# Substitutions in a minibinder against cyclic pyranopterin monophosphate synthase

The target was cyclic pyranopterin monophosphate synthase.

Target sequence: MVNIGDKSSSPRRAIAQGRVLLHSADALALVQQAGRKKGDVLTVAKIAGVMGAKLTGQLIPLCHPIALDHVQVDLALNPSHQAVDIEAHTECTGKTGVEMEALTAVTLAGLTIIDMCKSVARNATLTDVRVTFKTGGKSGTYQESAE

Starting binder: MSDYDELERLVSELLDDGGPLPAEDIRRFIEVIRELFSPSIPAAARILRQLERSLDRAERAAQ

Every verdict on binding is a prediction based on scoring a modelled interface, so structures and outcomes alike were computed rather than measured.

## 1. L14F and G18N

In the binder's first helix, L14 rested against target G39, T43, V44 and I47, while binder loop residue G18 grazed target K38. The mutant was predicted to bind far worse than the starting design and could not be placed reliably on the target. A rigid aromatic ring may have crowded the leucine's site, though losing the flexible glycine could also have mattered.

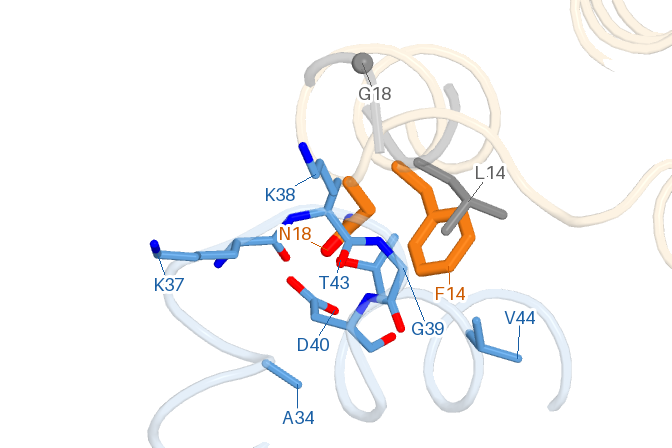
L14F and G18N laid onto the earlier pose near target K38, G39, T43 and V44, with old side chains gray, new ones orange and target residues blue. Only one of the repeated predictions is pictured each time, with dashes for its possible hydrogen bonds; only those that persist from model to model count as bonds in the text.

## 2. E6W and G19D

Binder E6, in the first helix, lightly touched target V50, V71 and Q72, and binder G19, in the loop, brushed target K38. Together these substitutions were predicted to destabilize the complex greatly. No dependable pose emerged. Tryptophan may have been too bulky for the interface rim, or aspartate may have restricted the loop.

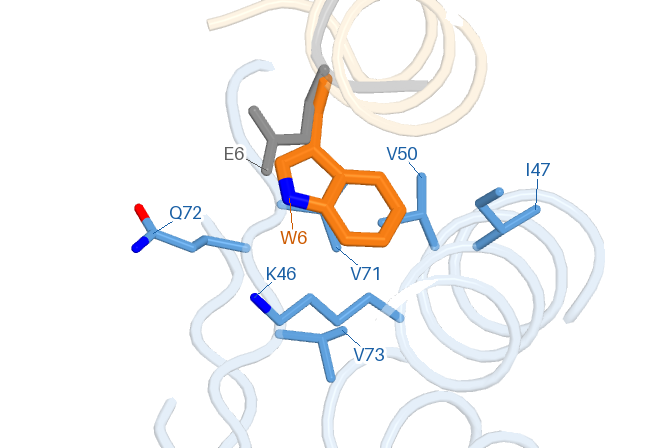
E6W laid onto the earlier pose near target V50, V71 and Q72.

## 3. E6D and D17T

This mutant shortened binder E6, at the rim by target V71, and replaced first-helix D17, which lay against target K38. By the score, it was inferior to the starting design. Its placement was uncertain, but removing a negative charge beside a lysine plausibly cost some attraction.

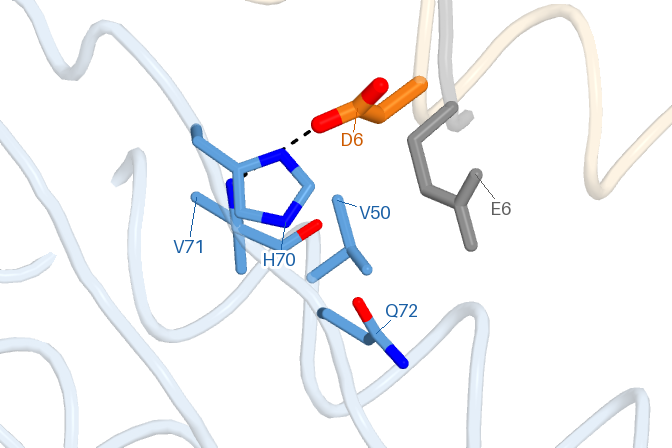
E6D with target V50, H70, V71 and Q72.

## 4. E13D and F37M

Binder E13, in the first helix, just reached target T43, and binder F37, in the loop after the second helix, leaned on target M51 and K54. Weaker binding was predicted, with no trustworthy pose. Flexible methionine may have covered that surface less well than a flat ring, although the shorter acid at position 13 could have contributed.

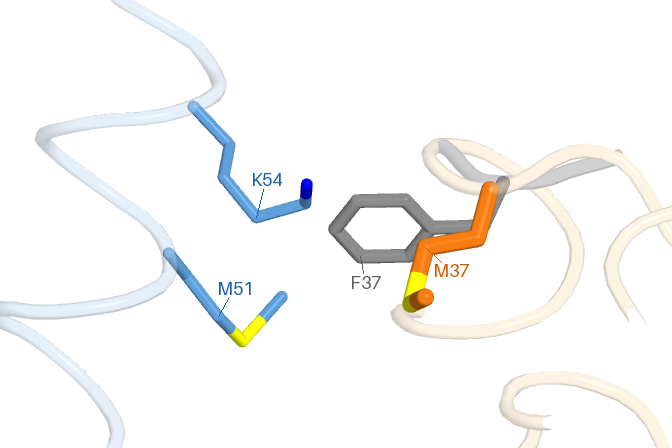
F37M with target M51 and K54.

## 5. Y4N and V11T

In the binder's first helix, Y4 lay along target K54 and hydrogen-bonded to it, while V11 skimmed target I47. The mutant was far inferior by the score, and its contacts could not be assigned. Both substitutions traded nonpolar surface for polar groups, which may have weakened the helix's binding face.

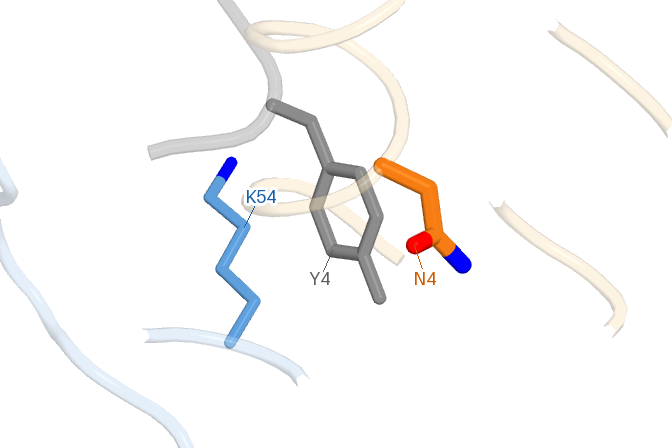
Y4N with target K54.

## 6. E13Q and L14I

Binder E13 had marginal contact with target T43, and its neighbor L14 covered target G39, T43, V44 and I47. The prediction was for much weaker binding. The mutant had no well-defined position on the target. Isoleucine matches leucine in size but branches closer to the backbone, so shape may matter here, though the lost charge at position 13 was another possible cause.

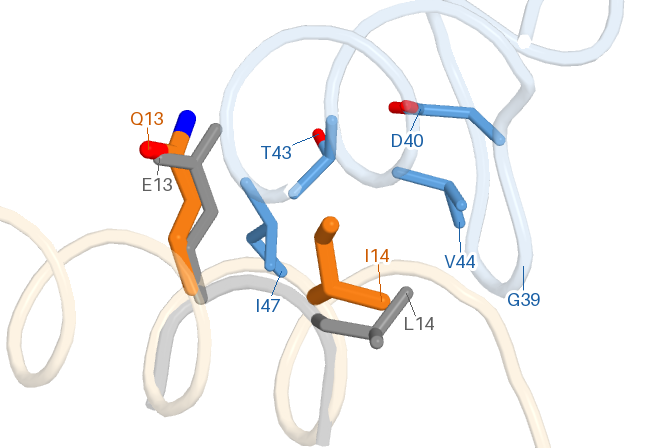
L14I and E13Q laid onto the earlier pose near target T43, V44 and I47.

## 7. D25E and A44I

Neither D25, in the binder's second helix, nor A44, in its third, made lasting contact with the target. The mutant was predicted to bind better and became the best design so far, carrying both substitutions forward.

The new side chains also stayed off the target. Elsewhere, binder I33 gained contact with target M51, and binder Y4 lost its hydrogen bond to target K54. The contacts did not clearly explain the gain. Glutamate suits helices better than aspartate does, so an indirect effect on the fold was possible.

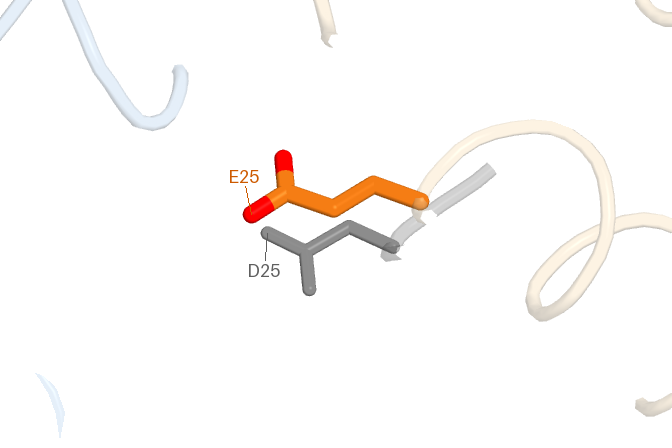
D25E, with no target residue close enough to be drawn.

## 8. D17N and L36I

In the best design so far, binder D17 had no persistent target contact, and second-helix L36 lightly touched target M51 and L55. The substitutions were predicted to destabilize the complex and were dropped. Binder N17 grazed target K37 and K38, while binder I36 settled against target L55. These contacts offered no obvious reason, but losing a charge near two lysines, or putting a beta-branched residue in a helix, could have been costly.

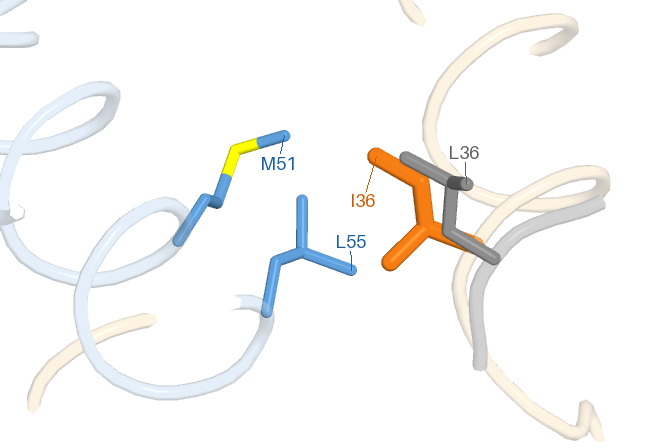
L36I with target M51 and L55.

## 9. V11Q and L21M

Binder V11 sat at the edge of target I47, and binder loop residue L21 brushed target K38 and G39. Predicted binding was far worse than for the best design so far, and the pose was unresolved. As with V11T, a polar group beside the target's isoleucine may have been unfavorable, although neither substitution was tested alone.

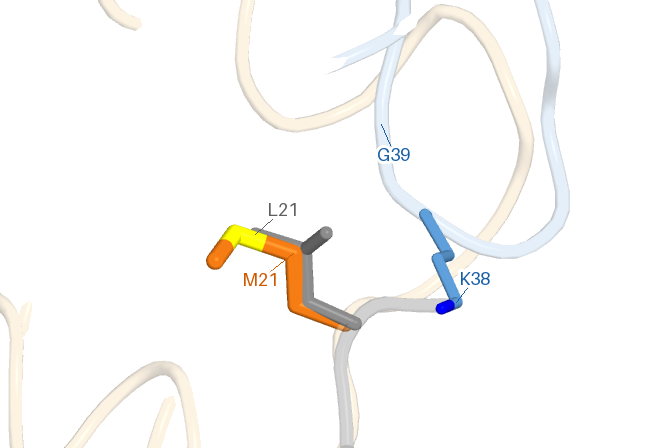
L21M laid onto the earlier pose near target K38 and G39.

## 10. L14Y and L21Y

Tyrosine replaced two binder leucines: L14, seated on target G39, T43 and I47, and L21, loosely touching target K38 and G39. A large destabilization of the complex was predicted. No reliable arrangement was found, but the result echoed the L14F mutant and suggested little room for a ring at position 14.

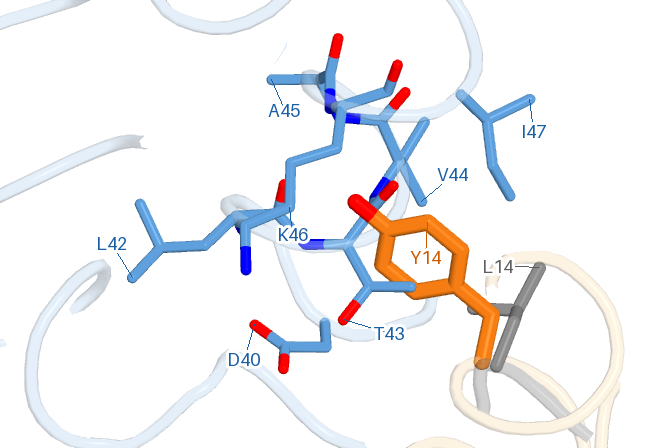
L14Y laid onto the earlier pose near target T43, V44 and I47.

## 11. V11W and G18Q

Binder V11 and G18 made only glancing contacts, with target I47 and R36 respectively. By the score, this mutant fell far below the best design so far, and its binding geometry was unclear. Tryptophan is hydrophobic but much larger than valine, so position 11 may be limited in size too. Alternatively, the loop may have needed its glycine.

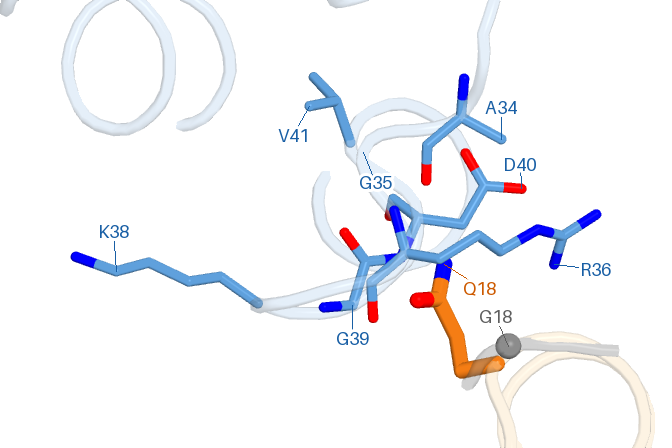
G18Q laid onto the earlier pose near target R36, K38 and G39.

## 12. D3A and Y4D

At the start of the first helix, binder D3 formed a salt bridge and a backbone hydrogen bond with target K54 and touched target L68. Binder Y4 rested on the same lysine. This mutant was predicted to bind far more tightly and became the best design so far, with both substitutions kept.

The salt bridge to target K54 now came from binder D4, while binder A3 nestled against target K54 and V71. Binder M1 gained a backbone hydrogen bond to target H70, and binder S2 paired backbone to backbone with target D69. Binder L14 regained target V44, though binder I33 lost target M51. Moving the charge along and leaving a small residue behind probably let the binder's N-terminus approach the target's strand, but neither substitution could be credited alone.

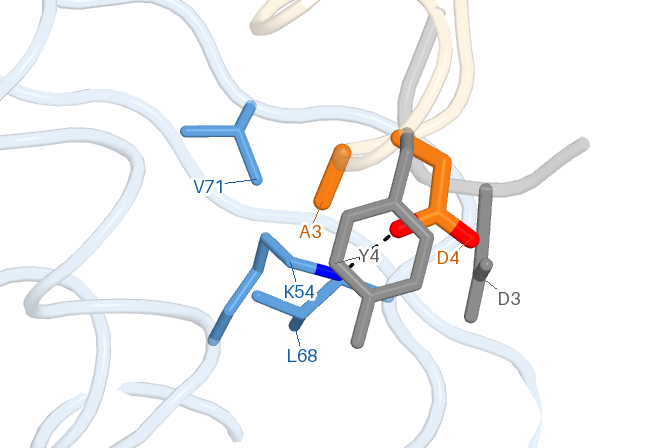
D3A and Y4D with target K54, L68 and V71, the old binder laid onto the new pose.

## 13. M1Q and A3Y

Binder M1 made a backbone hydrogen bond to target H70, and binder A3 fitted against target K54 and V71. The mutant was predicted to bind much more weakly. Binder Y3 contacted target K54, L68 and V71, but binder Q1 had no stable partner. The large ring may have pushed the N-terminus off the strand, a reminder that broader side-chain contact need not improve an interface.

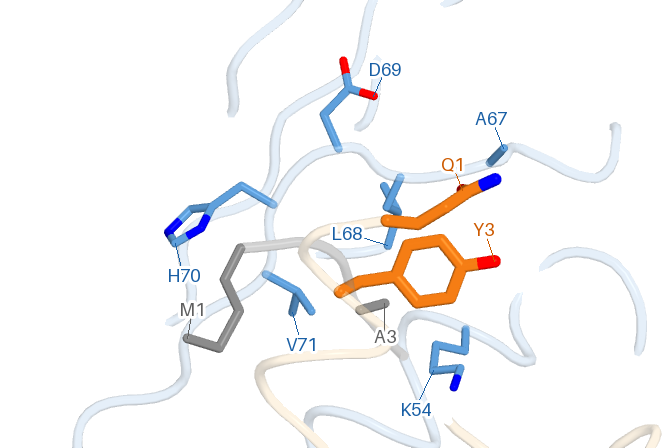
A3Y and M1Q with target K54, L68, H70 and V71.

## 14. L10M and L14Q

Along the first helix, binder L10 lay against target K46 and I47, and binder L14 against target T43, V44 and I47. Replacing both was predicted to destabilize the complex severely, leaving no credible pose. Glutamine likely suited this largely nonpolar patch poorly, and methionine may have added to the loss.

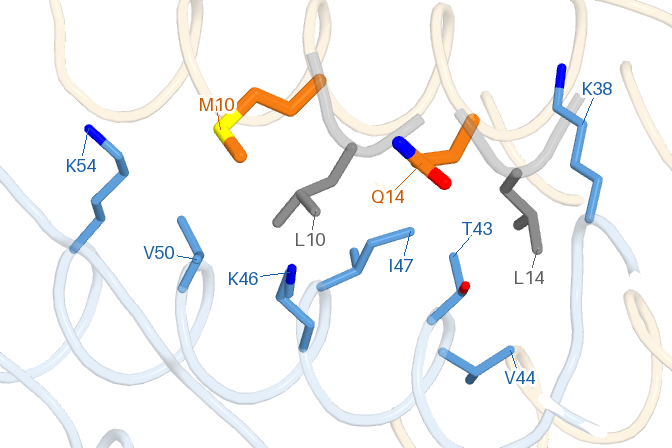
L14Q and L10M with target T43, V44, K46 and I47.

## 15. D4Y and V32L

Binder D4 held the salt bridge to target K54, while second-helix V32 just reached target M51. The score marked this mutant as far inferior to the best design so far. Its contacts were uncertain, but restoring tyrosine left no acid at either position 3 or 4 to pair with the lysine, a plausible cause.

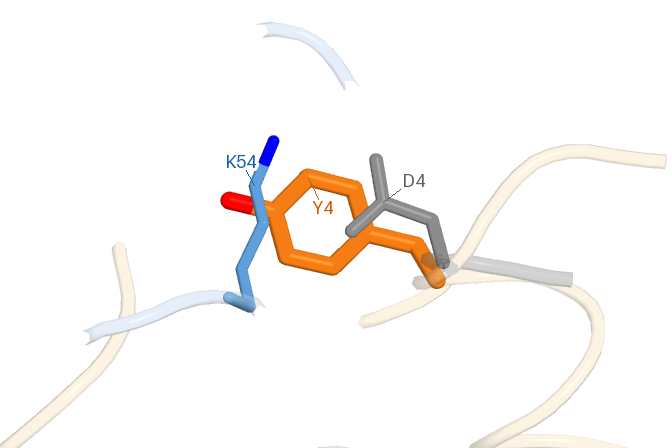
D4Y with target K54.

## 16. L21I and V32Q

Binder L21 and V32 were both peripheral, faintly touching target G39 and M51 respectively. The pair of substitutions was predicted to stabilize the complex, making this the best design so far. Neither new residue kept a steady hold on the target, but binder E13 gained a hydrogen bond to target T43. The benefit was probably indirect, perhaps a small shift in how the binder sat.

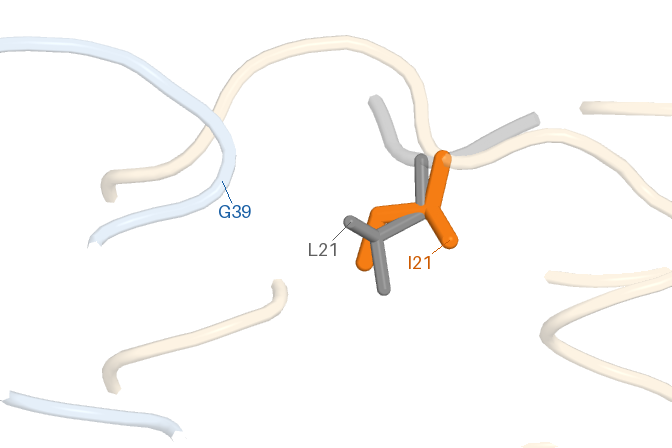
L21I with target G39.

## 17. F29L and L36V

In the binder's second helix, F29 skimmed target I47 and M51, and L36 pressed on target L55. This mutant was predicted to bind worse and was not kept. Binder V36 still reached target L55, but binder L29 made no lasting contact, and the hydrogen bond from binder E13 to target T43 disappeared. The smaller side chains may have supported the interface less well.

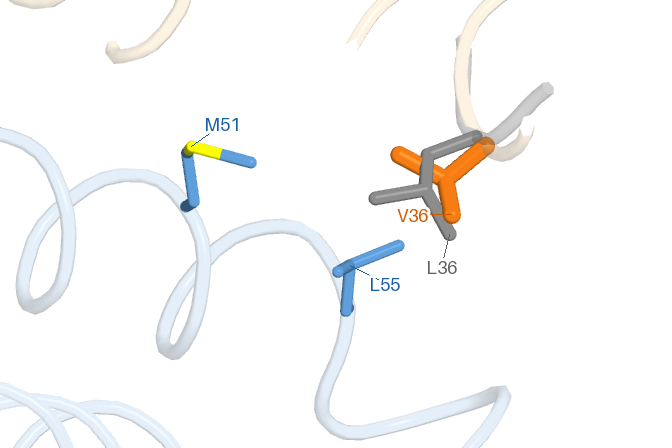
L36V with target M51 and L55.

## The final design

Mutant 16 was the best overall. It carried D3A, Y4D, L21I, D25E, V32Q and A44I, had a confidently modelled interface, and was predicted to bind far better than the starting design.

Final binder: MSADDELERLVSELLDDGGPIPAEEIRRFIEQIRELFSPSIPAIARILRQLERSLDRAERAAQ

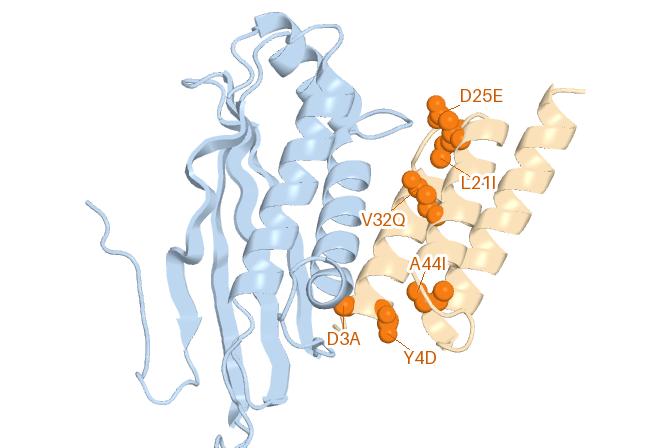
The whole final complex, with the target pale blue, the binder pale orange and side chains that differ from the start as orange spheres.

## What this target wants from a binder

The predictions favored a small residue at binder position 3 and an acid at position 4 to pair with target K54. In that arrangement, the binder's first three residues made backbone hydrogen bonds along target L68 to V71.

They also favored a hydrophobic face over the target's helical surface from T43 to L55. Binder L7, L10 and L14 supplied it from the first helix, and binder I33, L36 and F37 covered the region around target M51 and L55. Binder E13 added a hydrogen bond to target T43. Changes outside this face could help too, apparently indirectly.

Substitutions always came in pairs, so single-position rules remain inferences. The predictions argued most consistently against replacing binder L14, even with isoleucine, and against polar or bulky residues at binder position 11. They also disfavored mutants with a large ring at position 3, no acid facing target K54, a beta-branched residue at position 36, or replacements for the binder's loop glycines G18 and G19.